The target is an HTH cro/C1-type domain-containing protein: MTVLPNIHPGEILLEEFLEPMGISQNALARATDVPPRRINEIVLGKRGITADTAVRLAAALGTTERFWLGLQADYELEQAHRALGDLPSRIKRLAA

The starting antibody Fv, with heavy (HC) and light (LC) chains each numbered sequentially, was: VH: EVQLVQSGAEVKKPGSSVKVSCKASGGTLIGYDISWVRQAPGQGLEWMGGISSFFGDINYAQKFQGRVTITADESTSTAYMELSSLRSEDTAVYYCARLGGDGEEVDIWGQGTLVTVSS VL: NFMLTQPHSVSESPGKTVTISCTRSSGKIYSNAVYWYQQRPGSAPTTVIYRADQRPSGVPDRFSGSIDSSSNSASLTISGLKTEDEADYYCQSLDYRNQSWVFGGGTKLTVL

Structure prediction before any mutation:
């Protein structure tokens, strides 16, 4: 059974922002005052989006800061679910 | 069992406003994303807006920006959608949904509220 | 902005299999953002697939979902059709740029 890819925030950055807007990774790195390697690693899915990066991307691209953090959180939650399998369904709810 | 109970059907005149409520019974809306979706007679589903509870962001569909206001009252576990400057084209069934996400929690939809706009 | 295109209607006999497509007009279809809803006449929608291929608790395993990146589409497949499956089916995805939902136009499934 083929498992669908977990969508990294870097893919959203590249395909929904940079490419349609005609912005290069180097231009984004200059606008956000970060090394180009940071942007490249994010786009390649090798680096997560930290709060520092979220603030910079939001300013440069006209989003909320929480937009980028939300994408990162969704990515990490999916990773955790894949690693844990059915464990969450076996945990008994304490507040019930 | 959690249910979303919406306010009753309303008949409104053009130019007025409507406020539809959506109350969680047997559960809470705190910590959940809430979405509002409408459906005109014989038509498909149309998203109006929603609240992302984790980030507190409220987003509206561009079509309704400026006419729709979505709010929530945590103390009563009730969400509200207010649509102003009503037109005959706003005649529809309005649904709220509490989004469950992954795992054991499923999406829960309200029963729908018919809003009829007629002169 | 993008559109999600579904066939207007599909029909098939009980026991058979149907597939309902959902094609995104521009940009990329993202698996973590594709949902499918069933709506029987006179009723509220219910979620039958989340994140492209996951079934909520209580949804029979004859409902399945998939993504075809080459055609930029998602699909809902219902095998072993039952008369109770006769309903309208909607796909939905996220417009990340506008932080909004986009619904497909809906597909009426008739079980003959």
């Amino acid at each position: 059974m083929t498992v669908l890819p977990n969508i990294h925030p870097g893919e959203i950055l590249l395909e929904e922002f940079l490419e349609p807007m005609g912005i290069s990774q180097n231009a984004l790195a200059r606008a956000t005052d970060v090394p180009p390697r940071r942007i490249n690693e994010i786009v390649l899915g090798k680096r997560g989006i930290t709060a520092d990066t979220a603030v910079r991307l939001a300013a440069a691209l006209g989003t909320t800061e929480r937009f980028w953090l939300g994408l990162q959180a969704d990515y990490e939650l999916e990773q955790a679910h894949r690693a844990l399998g059915d464990l969450p369904s076996r945990i008994k709810r304490l507040a019930a | 069992e959690v249910q979303l109970v919406q306010s009753g059907a309303e008949v409104k005149k053009p130019g007025s406003s409507v406020k539809v409520s959506c109350k969680a019974s047997g559960g809470t809306l705190i910590g959940y994303d809430i979405s509002w979706v409408r459906q005109a007679p014989g038509q498909g589903l149309e998203w109006m807006g929603g609240i992302s509870s984790f980030f507190g962001d409220i987003n509206y569909a561009q079509k309704f920006q400026g006419r729709v206001t979505i709010t929530a009252d945590e103390s009563t576990s009730t969400a509200y959608m207010e649509l102003s400057s009503l037109r005959s084209e706003d005649t529809a069934v309005y649904y709220c949904a509490r989004l469950g996400g992954d795992g054991e929690e499923v999406d829960i939809w309200g029963q729908g509220t018919l809003v009829t706009v007629s002169s | 902005n993008f559109m999600l295109t579904q066939p207007h209607s599909v029909s098939e006999s009980p026991g058979k299999t149907v597939t309902i497509s959902c094609t995104r007009s521009s940009g990329k279809i993202y698996s973590n953002a594709v949902y499918w809803y069933q709506q029987r006449p006179g009723s509220a929608p219910t979620t039958v697939i989340y994140r492209a291929d996951q079934r909520p608790s209580g949804v029979p395993d004859r409902f399945s979902g998939s993504i075809d990146s080459s055609s930029n589409s998602a699909s809902l497949t219902i095998s072993g059709l039952k008369t109770e499956d006769e309903a309208d089916y909607y796909c939905q995805s996220l417009d990340y740029r506008n932080q909004s939902w986009v619904f497909g136009g809906g597909t009426k499934l008739t079980v003959l």

Nothing was measured at the bench; all structures and effects on binding are a model's predictions.

The first design, HC E104L/LC G27K, was predicted to be neutral for binding. HC E104 had only grazed target S89, and the leucine found no steady partner, while LC K27 merely brushed target E16 and P20. HC D57 picked up a contact with target R66, but the starting Fv remained the baseline.

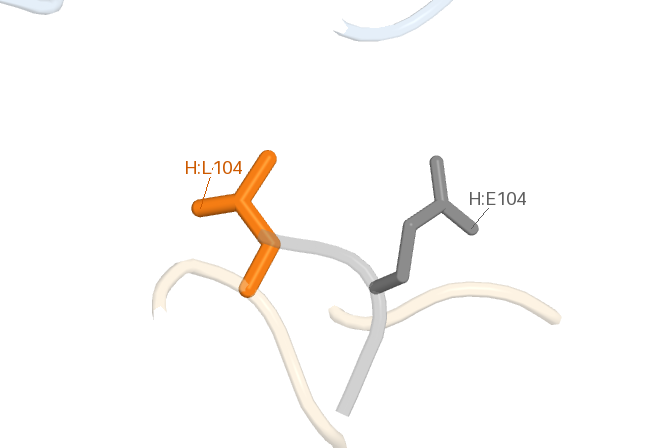
HC E104L, old side chain gray and new orange, with no target residue (blue in other close-ups) near enough to be drawn. Here and below, any dashes link polar atoms that lie close in one sampled model; the discussion ignores those that don't recur across predictions.

In the presence of LC Y30D/R51Y, predicted binding was diminished. LC Y30 had lain against target I7, E11, I12 and E16, hydrogen-bonding to the last, and LC R51 had paired with target E78. The variant could not be placed reliably, but adding an acid and removing a base probably suited this acidic surface poorly.

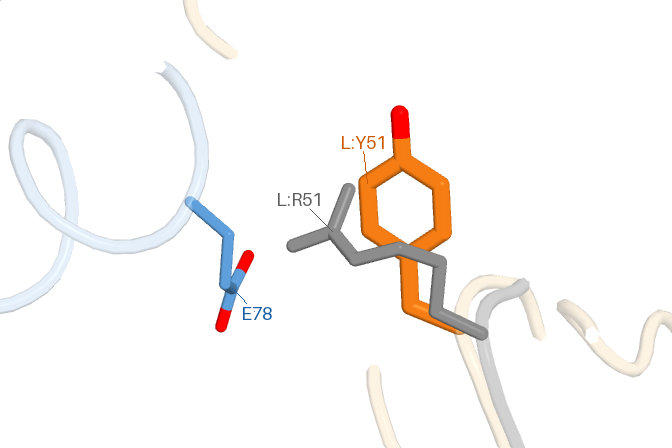
LC R51Y beside target E78, with the variant laid onto the earlier pose.

With LC K28Y/Y30V, modelled binding weakened. The pair removed the lysine that bridged to target E11 as well as the ring and hydroxyl of LC Y30. Either loss could have mattered, and the pose was too uncertain to say what the replacements did.

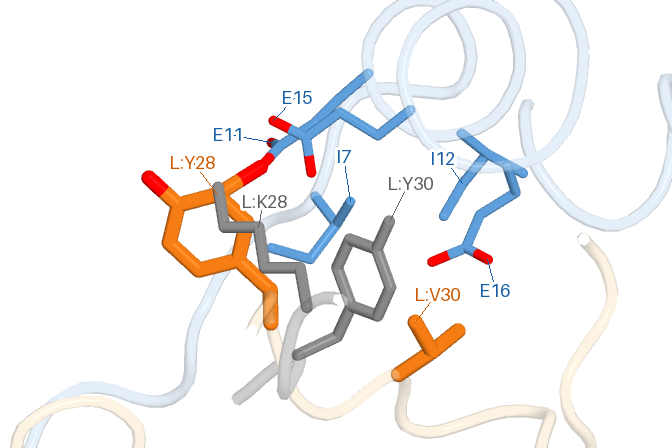
LC K28Y/Y30V with target I7, E11, I12, E15 and E16.

Applied to the starting Fv, HC E104R was predicted to be strongly beneficial, and it became the baseline. Where the glutamate had hardly reached the target, this CDR-H3 arginine formed a salt bridge with target E78 and leaned on H81, so the charge reversal plausibly matched an acidic helix. Elsewhere, LC K28 gained a salt bridge to target E15 and LC R97 met target E16, while LC S31 lost its hydrogen bond to the target's P5 backbone.

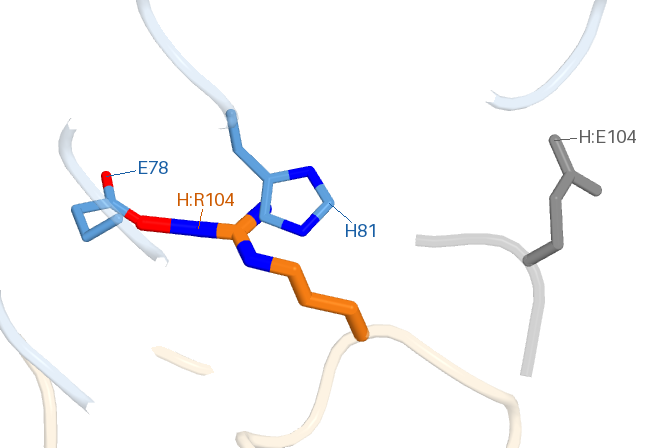
HC E104R with target E78 and H81, the old binder laid onto the new pose.

In the presence of LC Y96A, binding appeared diminished in the model. The CDR-L3 tyrosine had covered a hydrophobic patch formed by target I12, F67 and L71. Alanine kept F67 but otherwise met target E16 and F17, and new contacts from LC L94 and Q99 apparently could not make up for the ring.

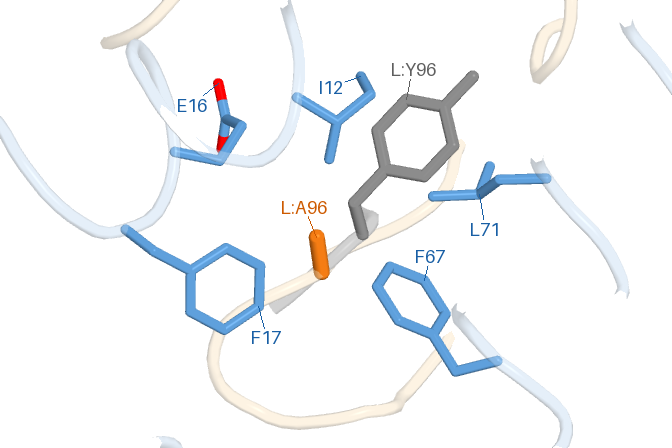
LC Y96A with target I12, E16, F17, F67 and L71.

With LC S31V/Y96V, predicted binding weakened sharply. LC V96 retained target I12 and F67 but missed L71, LC position 31 moved from target L4 to I12 and E16, and LC R97 let go of target E16. This suggested a shifted light chain, though neither valine could be blamed alone.

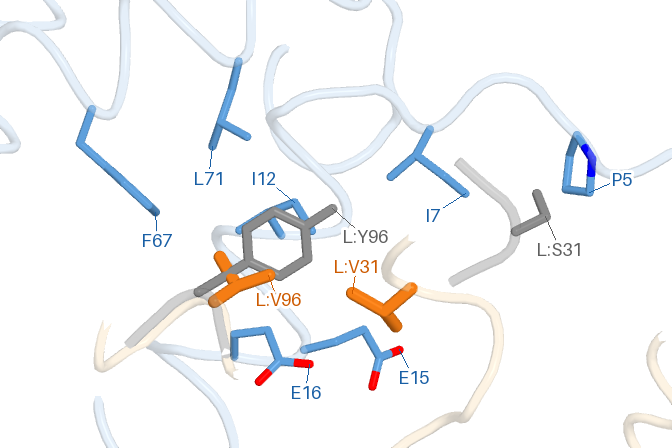
LC S31V/Y96V with target residues including I12, E16, F67 and L71.

HC G103L was predicted to be neutral and was not retained. The glycine had made no steady contact, whereas leucine rested on target L77, E78 and H81. The salt bridge from LC K28 to target E15 disappeared, which may have offset the added packing.

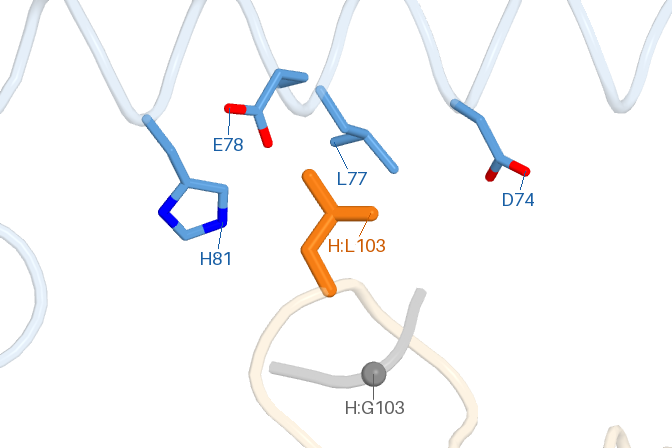
HC G103L with target D74, L77, E78 and H81.

In the presence of HC D102G/LC Q54R, computed binding was enhanced, and both substitutions entered the baseline. In CDR-L2, an unengaged glutamine gave way to an arginine that bridged to target E78, despite the nearby positive charge of target R82. HC position 102 only skimmed target D74 before and after. The new ion pair and the removal of an acid near D74 could each have helped.

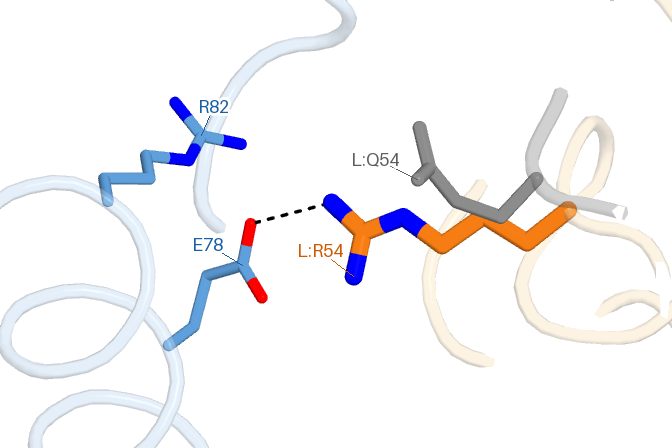
LC Q54R with target E78 and R82.

With LC R54K/Y96D, modelled binding fell steeply, and no reliable pose emerged. Lysine preserved the charge that had paired with target E78, so the likelier culprit was the aspartate, which would be costly to bury against target I12, F67 and L71. The two were not tested separately.

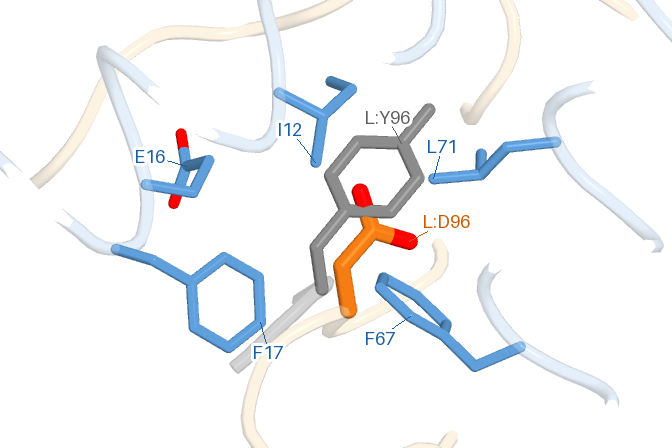
LC Y96D with target I12, E16, F17, F67 and L71.

Applied to this baseline, HC R104G/LC R51I was predicted to be highly detrimental. HC G104 gave up target E78 and H81, and LC I51 exchanged salt bridges to target D74 and E78 for a glancing touch on L4. LC N32 also lost its hydrogen bond to target D74, stripping that acidic stretch of yet another polar partner.

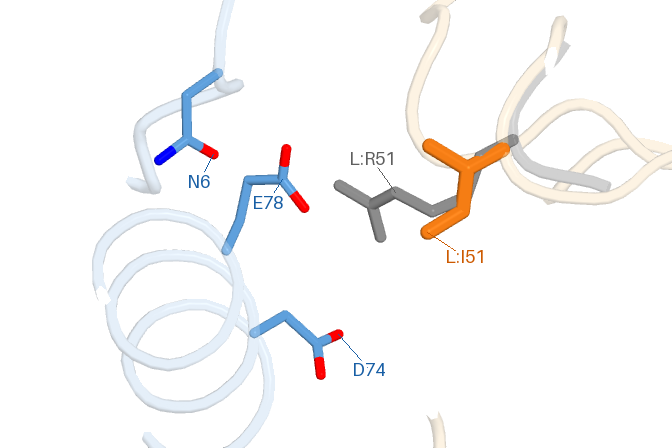
LC R51I with target N6, D74 and E78.

In the presence of LC S31F, predicted binding appeared unaffected, and the baseline stood. Phenylalanine kept the serine's contact with target L4 and added N6, I7 and E78. HC R104 hydrogen-bonded to the target's I91 backbone, and HC E105 paired with target R93. Against that, HC R104 came near the like charge of R93 and LC D53 left target L4, so gains and losses may have cancelled.

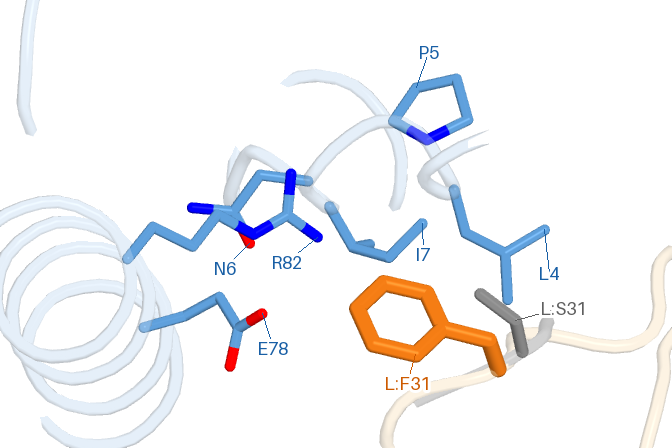
LC S31F with target L4, P5, N6, I7, E78 and R82.

With HC D57S, modelled binding improved, giving a new baseline. The aspartate's salt bridge to target R66 was lost, and serine scarcely reached target T64. However, the HC S53 backbone now hydrogen-bonded to R66, and HC F55 settled onto target G70 and L71. The smaller side chain probably let CDR-H2 seat more closely.

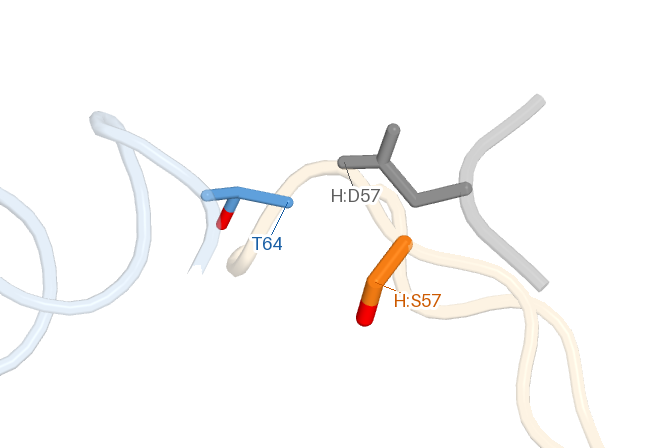
HC D57S with target T64, the old binder laid onto the new pose.

LC D53W was predicted to be detrimental to binding. Tryptophan touched target L4 just as aspartate had, so its bulk found no additional partner. HC F54 and R104 gained contacts with target D74 and H81, respectively, while LC D95 approached the like charge of target E16. These mixed changes did not clearly explain the result.

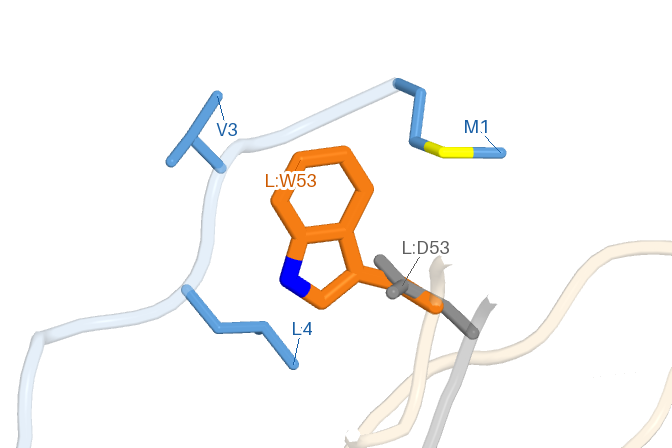
LC D53W with target M1, V3 and L4.

In the presence of HC G56V/LC Y96L, computed binding was greatly diminished. LC L96 held target I12 but lost F67 and L71. HC V56 pressed on target R66, while CDR-H2 lost its backbone hydrogen bonds to target R66 and T64, perhaps because the loop needed glycine's flexibility. HC R104 also lost a salt bridge to target D74, although LC R97 gained a hydrogen bond to the target's E16 backbone.

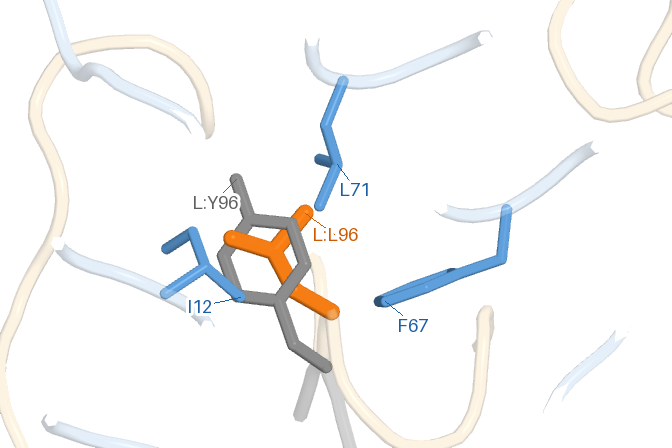
LC Y96L with target I12, F67 and L71.

With HC R104H/LC Y96V, predicted binding weakened severely. HC R104 had bridged to target D74 and E78 and lain along L77, whereas histidine, shorter and mostly uncharged, reached only target H81. LC V96 kept just F67 of the target's hydrophobic patch. Charge pairing and nonpolar packing thus suffered together, and their shares could not be separated.

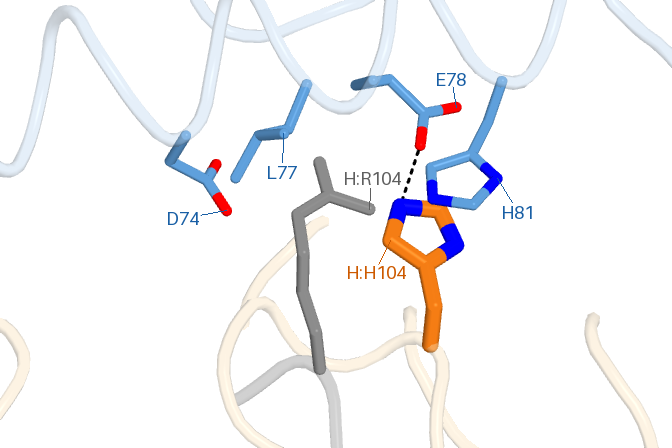
HC R104H with target D74, L77, E78 and H81.

Applied together, HC G103L/LC Q99I were predicted to be beneficial and were carried forward. HC L103 again covered target L77, E78 and H81, while HC R104 gave up its packing on the first two and HC S53 its bond to target R66. LC I99 met target F67 as glutamine had, but with a nonpolar side chain better suited to the ring. The leucine alone had been neutral, which pointed toward the isoleucine, although the baseline had changed since then.

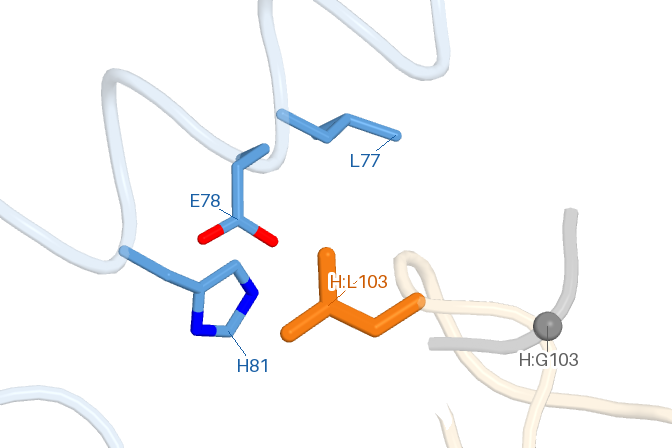
HC G103L with target L77, E78 and H81, the old binder laid onto the new pose.

In the presence of LC S31V/R97L, binding appeared much diminished in the model. Valine kept target L4 and added I7, but lacked the hydroxyl of LC S31, which in this baseline again bonded to the target's P5 backbone. LC L97 retained target F17 but lost M21. Both the hydrogen bond and the arginine's reach may have mattered.

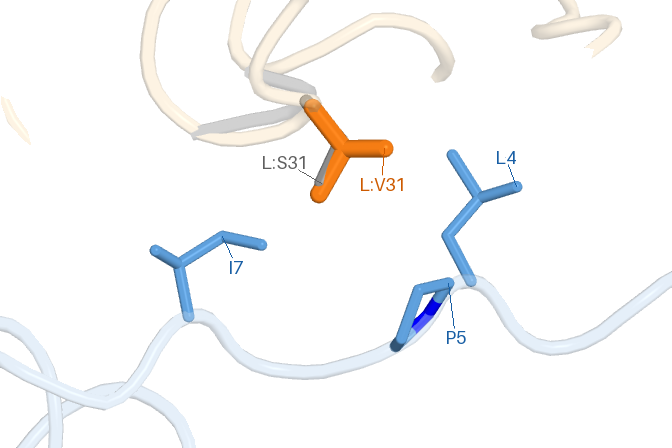
LC S31V with target L4, P5 and I7.

With HC F55L/LC N32M, predicted binding weakened. HC L55 preserved the backbone hydrogen bond to target T64 and the contact with F67, but no longer reached L71. LC M32 kept target I7 and added I12 at the cost of the hydrogen bond to target D74. The extra packing apparently did not cover these losses.

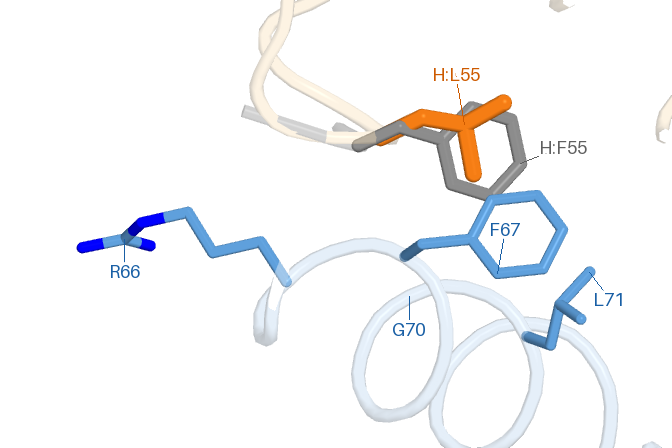
HC F55L with target R66, F67, G70 and L71.

The best design carried HC D57S/D102G/G103L/E104R and LC Q54R/Q99I, had a confidently modelled interface, and was predicted to bind far better than the start: VH: EVQLVQSGAEVKKPGSSVKVSCKASGGTLIGYDISWVRQAPGQGLEWMGGISSFFGSINYAQKFQGRVTITADESTSTAYMELSSLRSEDTAVYYCARLGGGLREVDIWGQGTLVTVSS VL: NFMLTQPHSVSESPGKTVTISCTRSSGKIYSNAVYWYQQRPGSAPTTVIYRADRRPSGVPDRFSGSIDSSSNSASLTISGLKTEDEADYYCQSLDYRNISWVFGGGTKLTVL

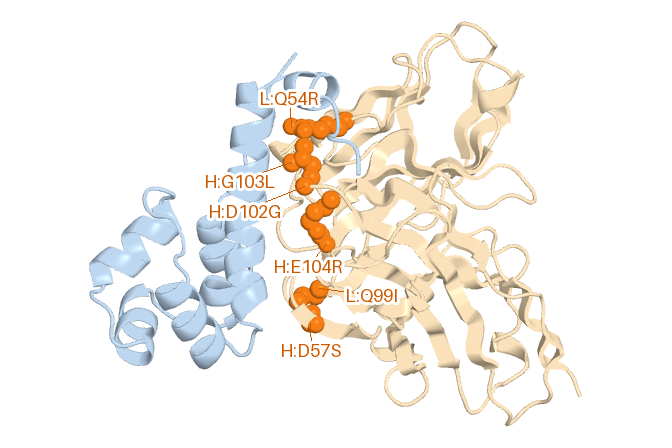
The final complex, target pale blue and binder pale orange, with side chains that differ from the start as orange spheres.

Overall, the predictions favored positive charge facing the target's acids: LC R51 and R54 toward target D74 and E78, and LC R24 and K28 toward target E16 and E11. Arginine at HC 104 gave the largest predicted gain, though its salt bridges were not evident in the final model.

They also favored aromatic rings on the hydrophobic surfaces, with LC Y96 on target I12, F67 and L71, HC F55 on the same F67 and L71, and LC Y30 on target I7 and I12. Nonpolar HC L103 and LC I99 were favored as a pair. Small residues suited HC 56, 57 and 102, and polar LC S31 and N32 supplied hydrogen bonds, although phenylalanine was tolerated at LC 31.

The changes to avoid, on these predictions, were replacing either tyrosine with something smaller or acidic, removing the arginines facing target D74 and E78, and putting tryptophan at LC 53, bearing in mind that much of this evidence came from paired substitutions.